The target is DpsG, an anthracycline acyl carrier protein from Streptomyces peucetius: MAELSLAELREIMRQSLGEDEVPDLADADTVTFEDLGLDSLAVLETVNHIERTYGVKLPEEELAEVRTPHSMLIFVNERLRAAA

The starting design is a minibinder of 93 residues: SAELFRFLRRLSEEKYNGLRELILRVENEEGRRYILELLDGKHERLSRYIAATIELVENDPGISEEEIERKARQITDTLAANKNWINELIAAQ

In silico complex, binder last:
């Protein structure tokens, strides 16, 4: 099972949100989704796509602490490893 | 219940219309167009979420009160965020 990379996350966001809404994810550990202009529903749509693509459960109630692209990668990859 | 989310849908439309009126007062045509496109996209996403939530609540009798409250909070938080972002963009014009 492949680990989700930042590049793969960006591609999923592009597919979920449309090409014009996908920012450069440089500085992924300090820039929040809010800083990038992405509301929590855009983040949720991205997470729903990841669930479908990888067959993993990513409970909505646990996403409140996922505020940066880097933290999203950590959150998702921990669950991908646990599911393996 | 679904009645909460139908209320939130009406509220969302009212807030959208109010923000649209503010944006239409922006004199810079390119800025006005950009902000309208942003508002419309955010409103469409919120509207889809509310519609999906109504369907979920109507078709899942076992949905917990905690999940209902979480979904309602998601909607109200998004409305507040949209207002703040749009007002900031208008001020920047």

The site on DpsG is largely helical, with hydrophobic L41 and L44 among the acidic E21, D39, E45 and E60. The binder meets it with helices 2 and 3. All structures and binding outcomes here are computational estimates, and none has been measured. Each candidate is built on, and compared with, the best design so far, called the template.

For T78->I, the model expects binding to fall sharply. In the template, T78 on binder helix 3 rests against target L41, but the isoleucine candidate cannot be placed reliably on the target. Although a neighboring leucine seems to invite a hydrophobic partner, this spot may need threonine's smaller size or its hydroxyl.

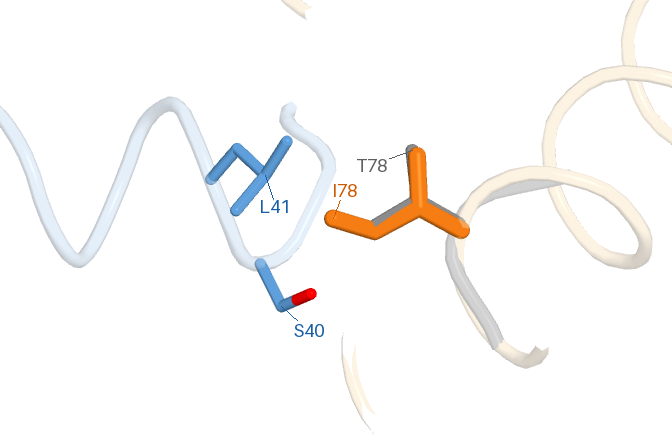
T78->I overlaid on the template's pose near target S40 and L41, with the old side chain gray, the new one orange and target residues blue. Dashes in these pictures mark polar contacts in a single prediction; the text counts only contacts that most of the models share.

Predicted binding with R45->P worsens greatly. Binder R45, on helix 2, forms salt bridges with target E21 and E45 and lies against L41 and A42. Proline can supply neither the charge nor the reach, and it tends to disrupt helices. Any of these could explain why no dependable binding arrangement emerges.

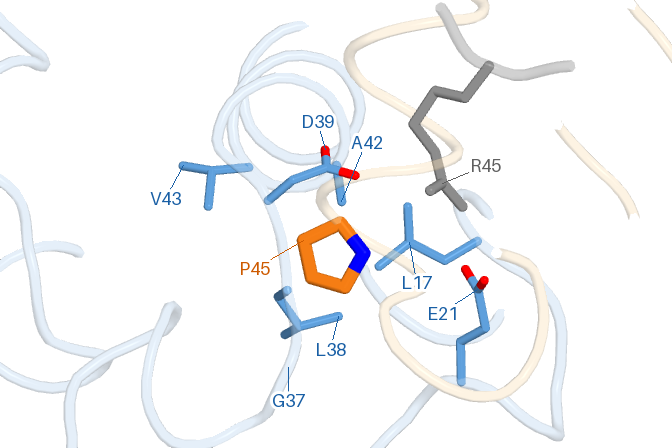
R45->P overlaid on the template's pose, with target residues including L17, E21, D39 and A42.

For the binder carrying Q74->E, modelled association with the target is disfavored relative to the template. Q74 on helix 3 hydrogen bonds to target S40 and touches L41, whereas the glutamate candidate's placement is uncertain. The shape changes little, so the likely cost is a negative charge beside a leucine on an already acidic surface.

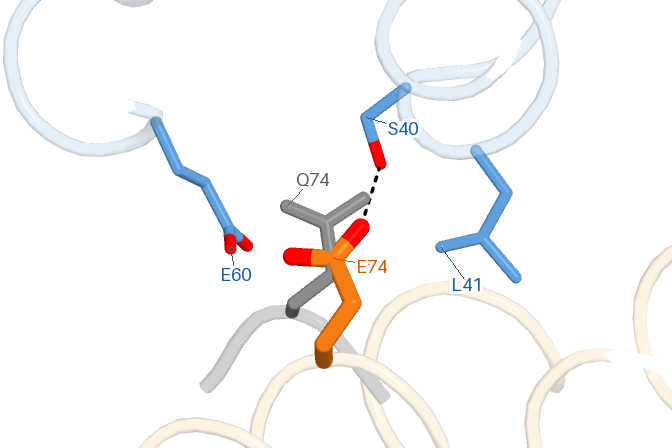
Q74->E with target S40, L41 and E60.

For R70->D, the model expects binding to drop steeply. R70 on helix 3 leans against target E60, and with aspartate there the complex is poorly defined. A short acidic side chain replaces a long basic one, probably turning attraction into repulsion.

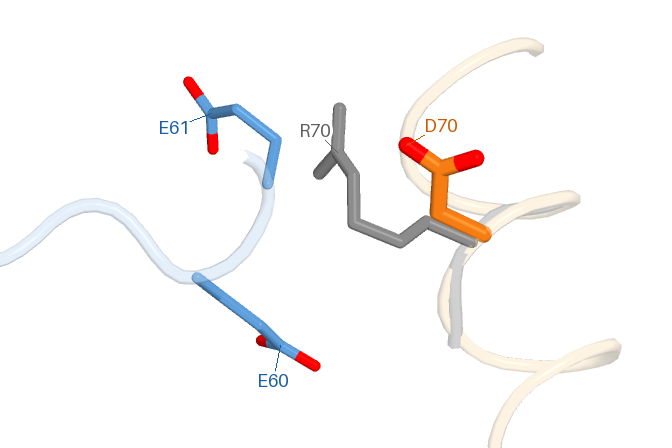
R70->D overlaid on the template's pose near target E60 and E61.

Computed binding with R48->Q worsens. R48 on helix 2 makes a salt bridge with target E45, which neutral glutamine cannot reproduce, and the candidate has no trustworthy docked position. The charge pair appears to matter, and the starting design remains the template.

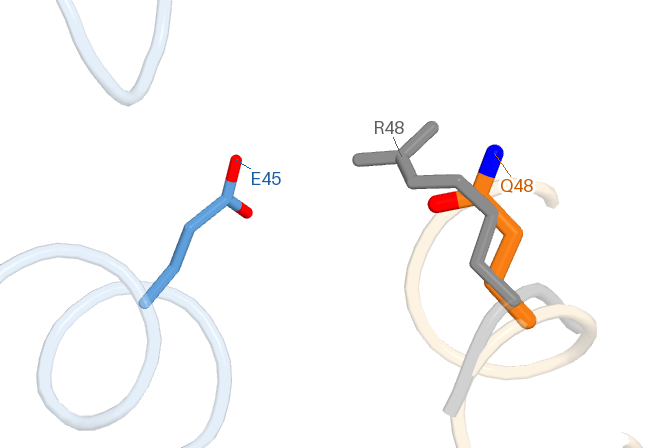
R48->Q with target E45.

For the binder carrying Q74->L, predicted association is favored over the template. Leucine gives up the hydrogen bond to target S40 and instead sits against both S40 and L41. Together with the glutamate result, this suggests that nonpolar contact is worth more here than a polar group. This candidate becomes the template.

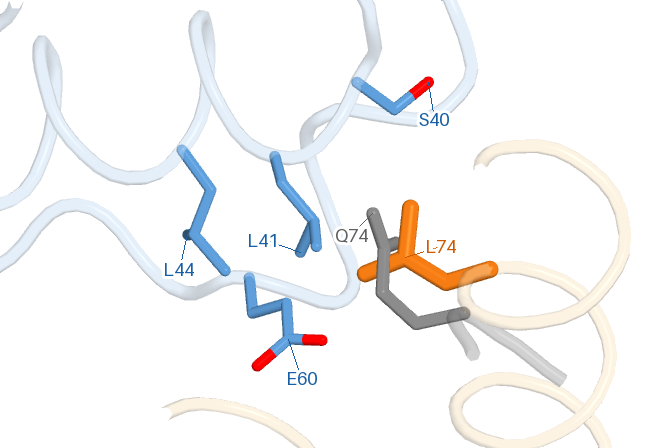
Q74->L with target S40, L41, L44 and E60.

For K42->T, the model expects binding to fall a long way. K42 on helix 2 pairs with target D39 and donates a hydrogen bond to the backbone of G37. Threonine is uncharged and probably too short to reach either partner, and the candidate finds no convincing fit.

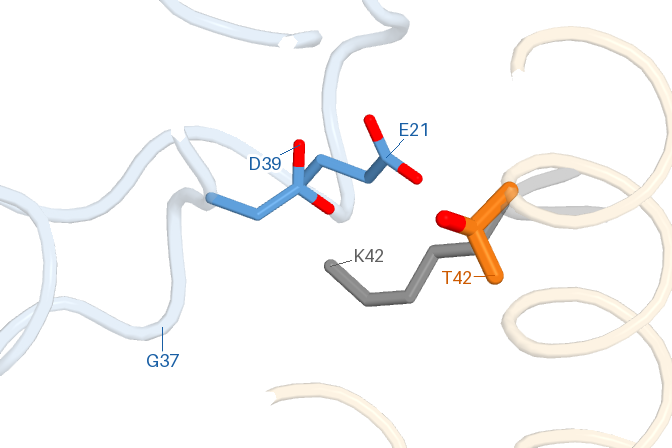
K42->T overlaid on the template's pose near target E21, G37 and D39.

Predicted binding with W85->R holds. W85 on helix 3 covers target G37, a loop residue that arginine only grazes. Elsewhere, binder L38 gains contact with target E21, while binder T78 loses contact with target D39. These shifts may offset each other, and the mutation is not kept.

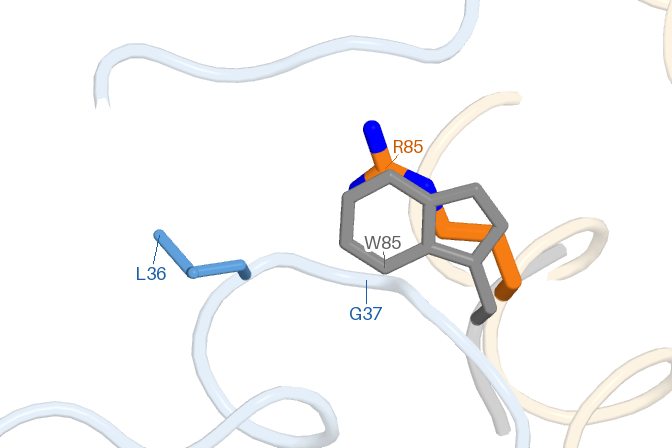
W85->R with target L36 and G37.

For the binder carrying W85->H, computed association is on par with the template. Histidine keeps a ring against target G37 and adds a hydrogen bond to its backbone. An exposed hydrogen bond often gains little because it replaces one to water, which may be the case here. The template keeps W85.

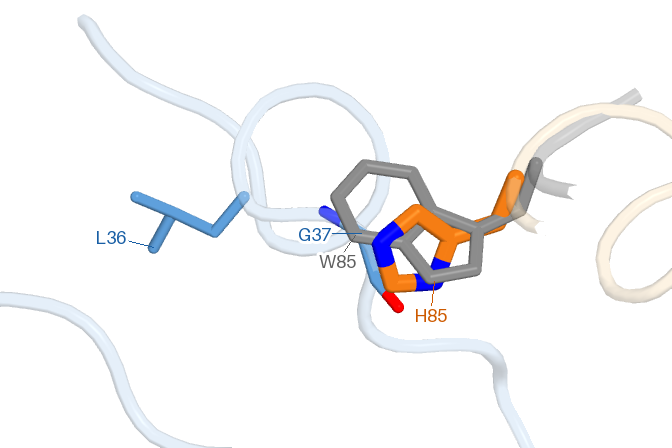
W85->H with target L36 and G37.

For L74->I, the model expects binding to hold. Isoleucine still meets target L41 but no longer S40, and binder R70 picks up contact with target E60. Either isomer seems to provide the hydrophobic surface that suits this position, and L74 stays.

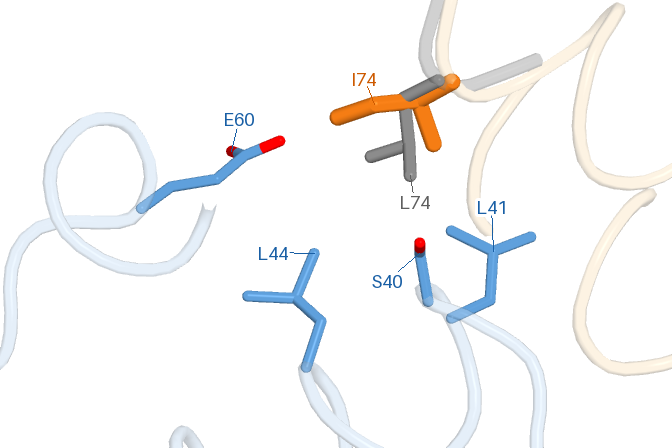
L74->I with target S40, L41, L44 and E60.

Modelled binding with W85->I stays about level. Isoleucine leaves target G37 and finds no lasting partner. Binder K42 loses its hydrogen bond to target G37 and binder T78 its contact with target D39, while binder L38 and R70 gain contacts with target E21 and E60, respectively. Position 85 appears to tolerate very different side chains, and the template is unchanged.

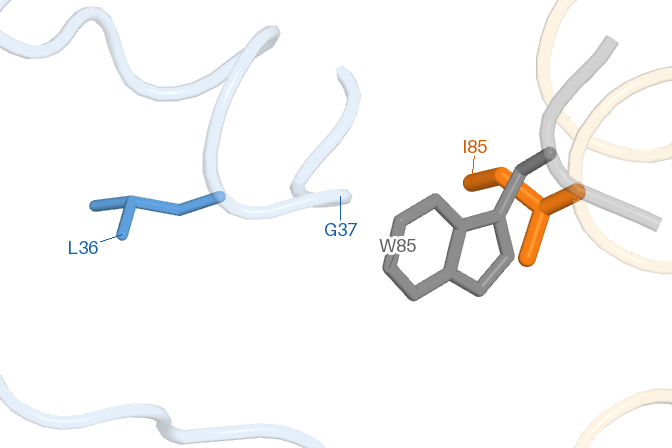
W85->I with target L36 and G37.

For the binder carrying A81->N, predicted association roughly matches the template. Neither alanine nor asparagine at this helix 3 position engages the target consistently. Binder R70 gains contact with target E60 and binder T78 loses it with target D39, with no apparent net benefit, so the mutation is not carried forward.

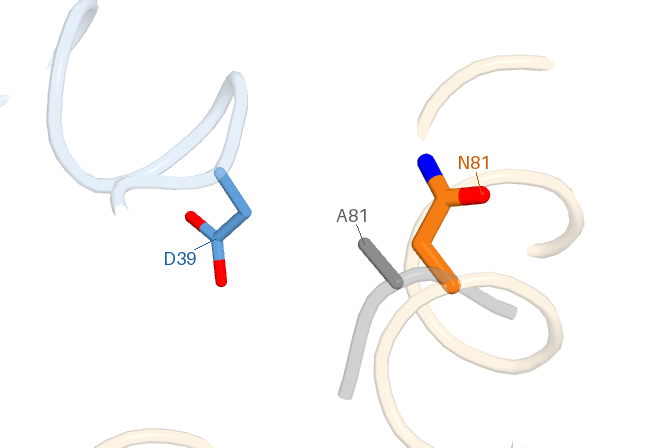
A81->N with target D39.

For E37->S, the model expects binding to rise. E37 on binder helix 2 has no stable target contact, and serine only brushes target D20. The gains appear nearby, as binder L38 settles against target D20 and E21, and binder K42 adds a salt bridge to E21. Removing a negative charge plausibly lets the helix approach this acidic patch. The template now carries E37->S/Q74->L.

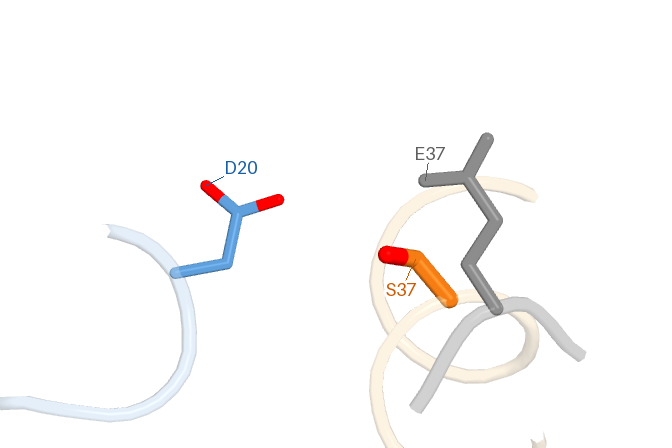
E37->S with target D20.

Computed binding with N82->R worsens. N82 on helix 3 lightly touches target D39, but arginine forms no persistent contact despite its complementary charge. Binder L74 also loses contact with target S40, and binder T78 with target L41, suggesting that the larger side chain disturbs the neighboring fit. The template keeps N82.

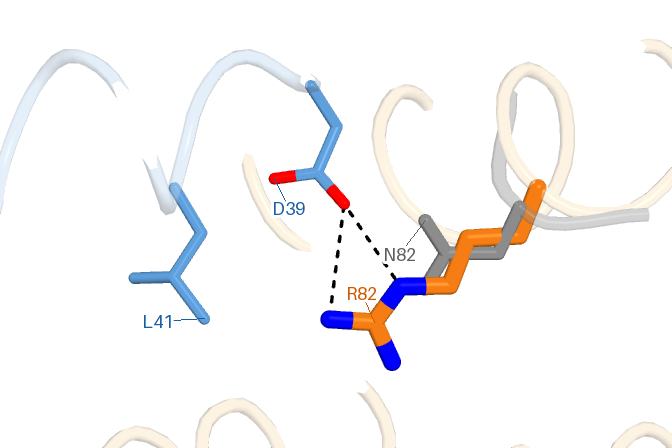
N82->R with target D39 and L41.

For the binder carrying K42->H, modelled association is strongly disfavored relative to the template. Here K42 bridges target E21 and D39 while hydrogen bonding to the backbone of G37. With histidine, which is shorter and mostly neutral, the binder has no reliable position. As with threonine, the loss of lysine's reach and charge is the likely cause.

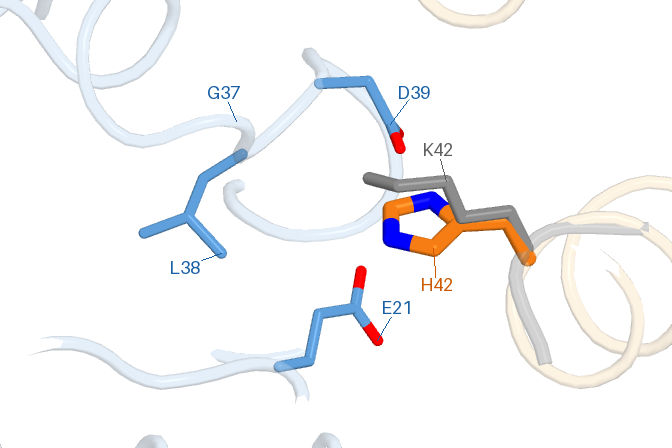
K42->H overlaid on the template's pose near target E21, G37, L38 and D39.

For A81->Q, the model expects binding to rise substantially. Alanine only skims target D39, whereas glutamine lies against E34 and D39 and hydrogen bonds to both the backbone and side chain of S40. Binder T78 gains a hydrogen bond to the backbone of target L41, and binder R70 a salt bridge to target E61. Binder R45 adds contact with target L17 but loses its salt bridge to target E45.

Glutamine's extra methylene may let its amide reach partners that asparagine cannot, although the two candidates come from different templates. The mutation is kept.

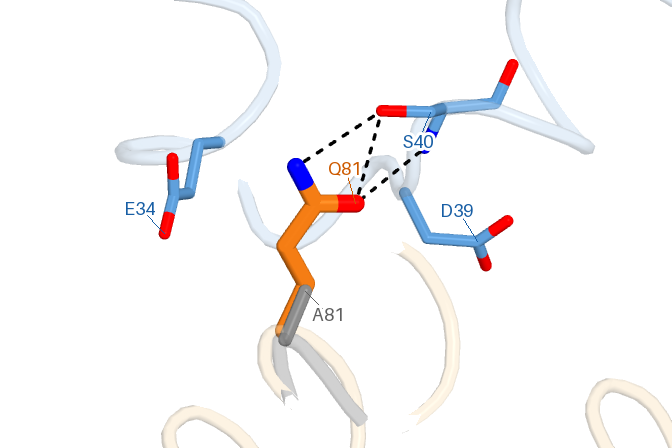
A81->Q with target E34, D39 and S40.

The best design overall carries E37->S/Q74->L/A81->Q and is predicted to bind far better than the start, with a confidently modelled interface: SAELFRFLRRLSEEKYNGLRELILRVENEEGRRYILSLLDGKHERLSRYIAATIELVENDPGISEEEIERKARLITDTLAQNKNWINELIAAQ

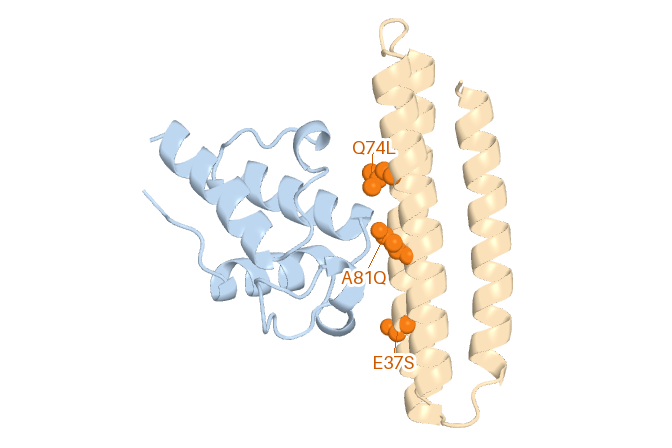
The final complex, with the target pale blue, the binder pale orange and the side chains that differ from the start as orange spheres.

The predictions favor a binder that meets this target's acids with long, positively charged side chains. Binder K42 and R45 pair with target E21 and D39, R48 with target E45, and R70 with target E61, and every replacement tried at these positions lowers predicted binding. Around target L41, the favored residues are leucine or isoleucine at binder position 74 and threonine at 78. Binder L46 and Y49 also surround that leucine and K71 pairs with target E60, though no candidate tests them.

Toward the edges of the interface, the predictions favor glutamine at binder position 81 to hydrogen bond with target S40, and a small neutral serine at 37 near target D20, while position 85 is permissive. They argue against acidic residues at 37, 70 and 74, proline at 45, isoleucine at 78 and arginine at 82. Even on this acidic surface, positive charge appears to help only where it can reach a partner without disturbing its neighbors.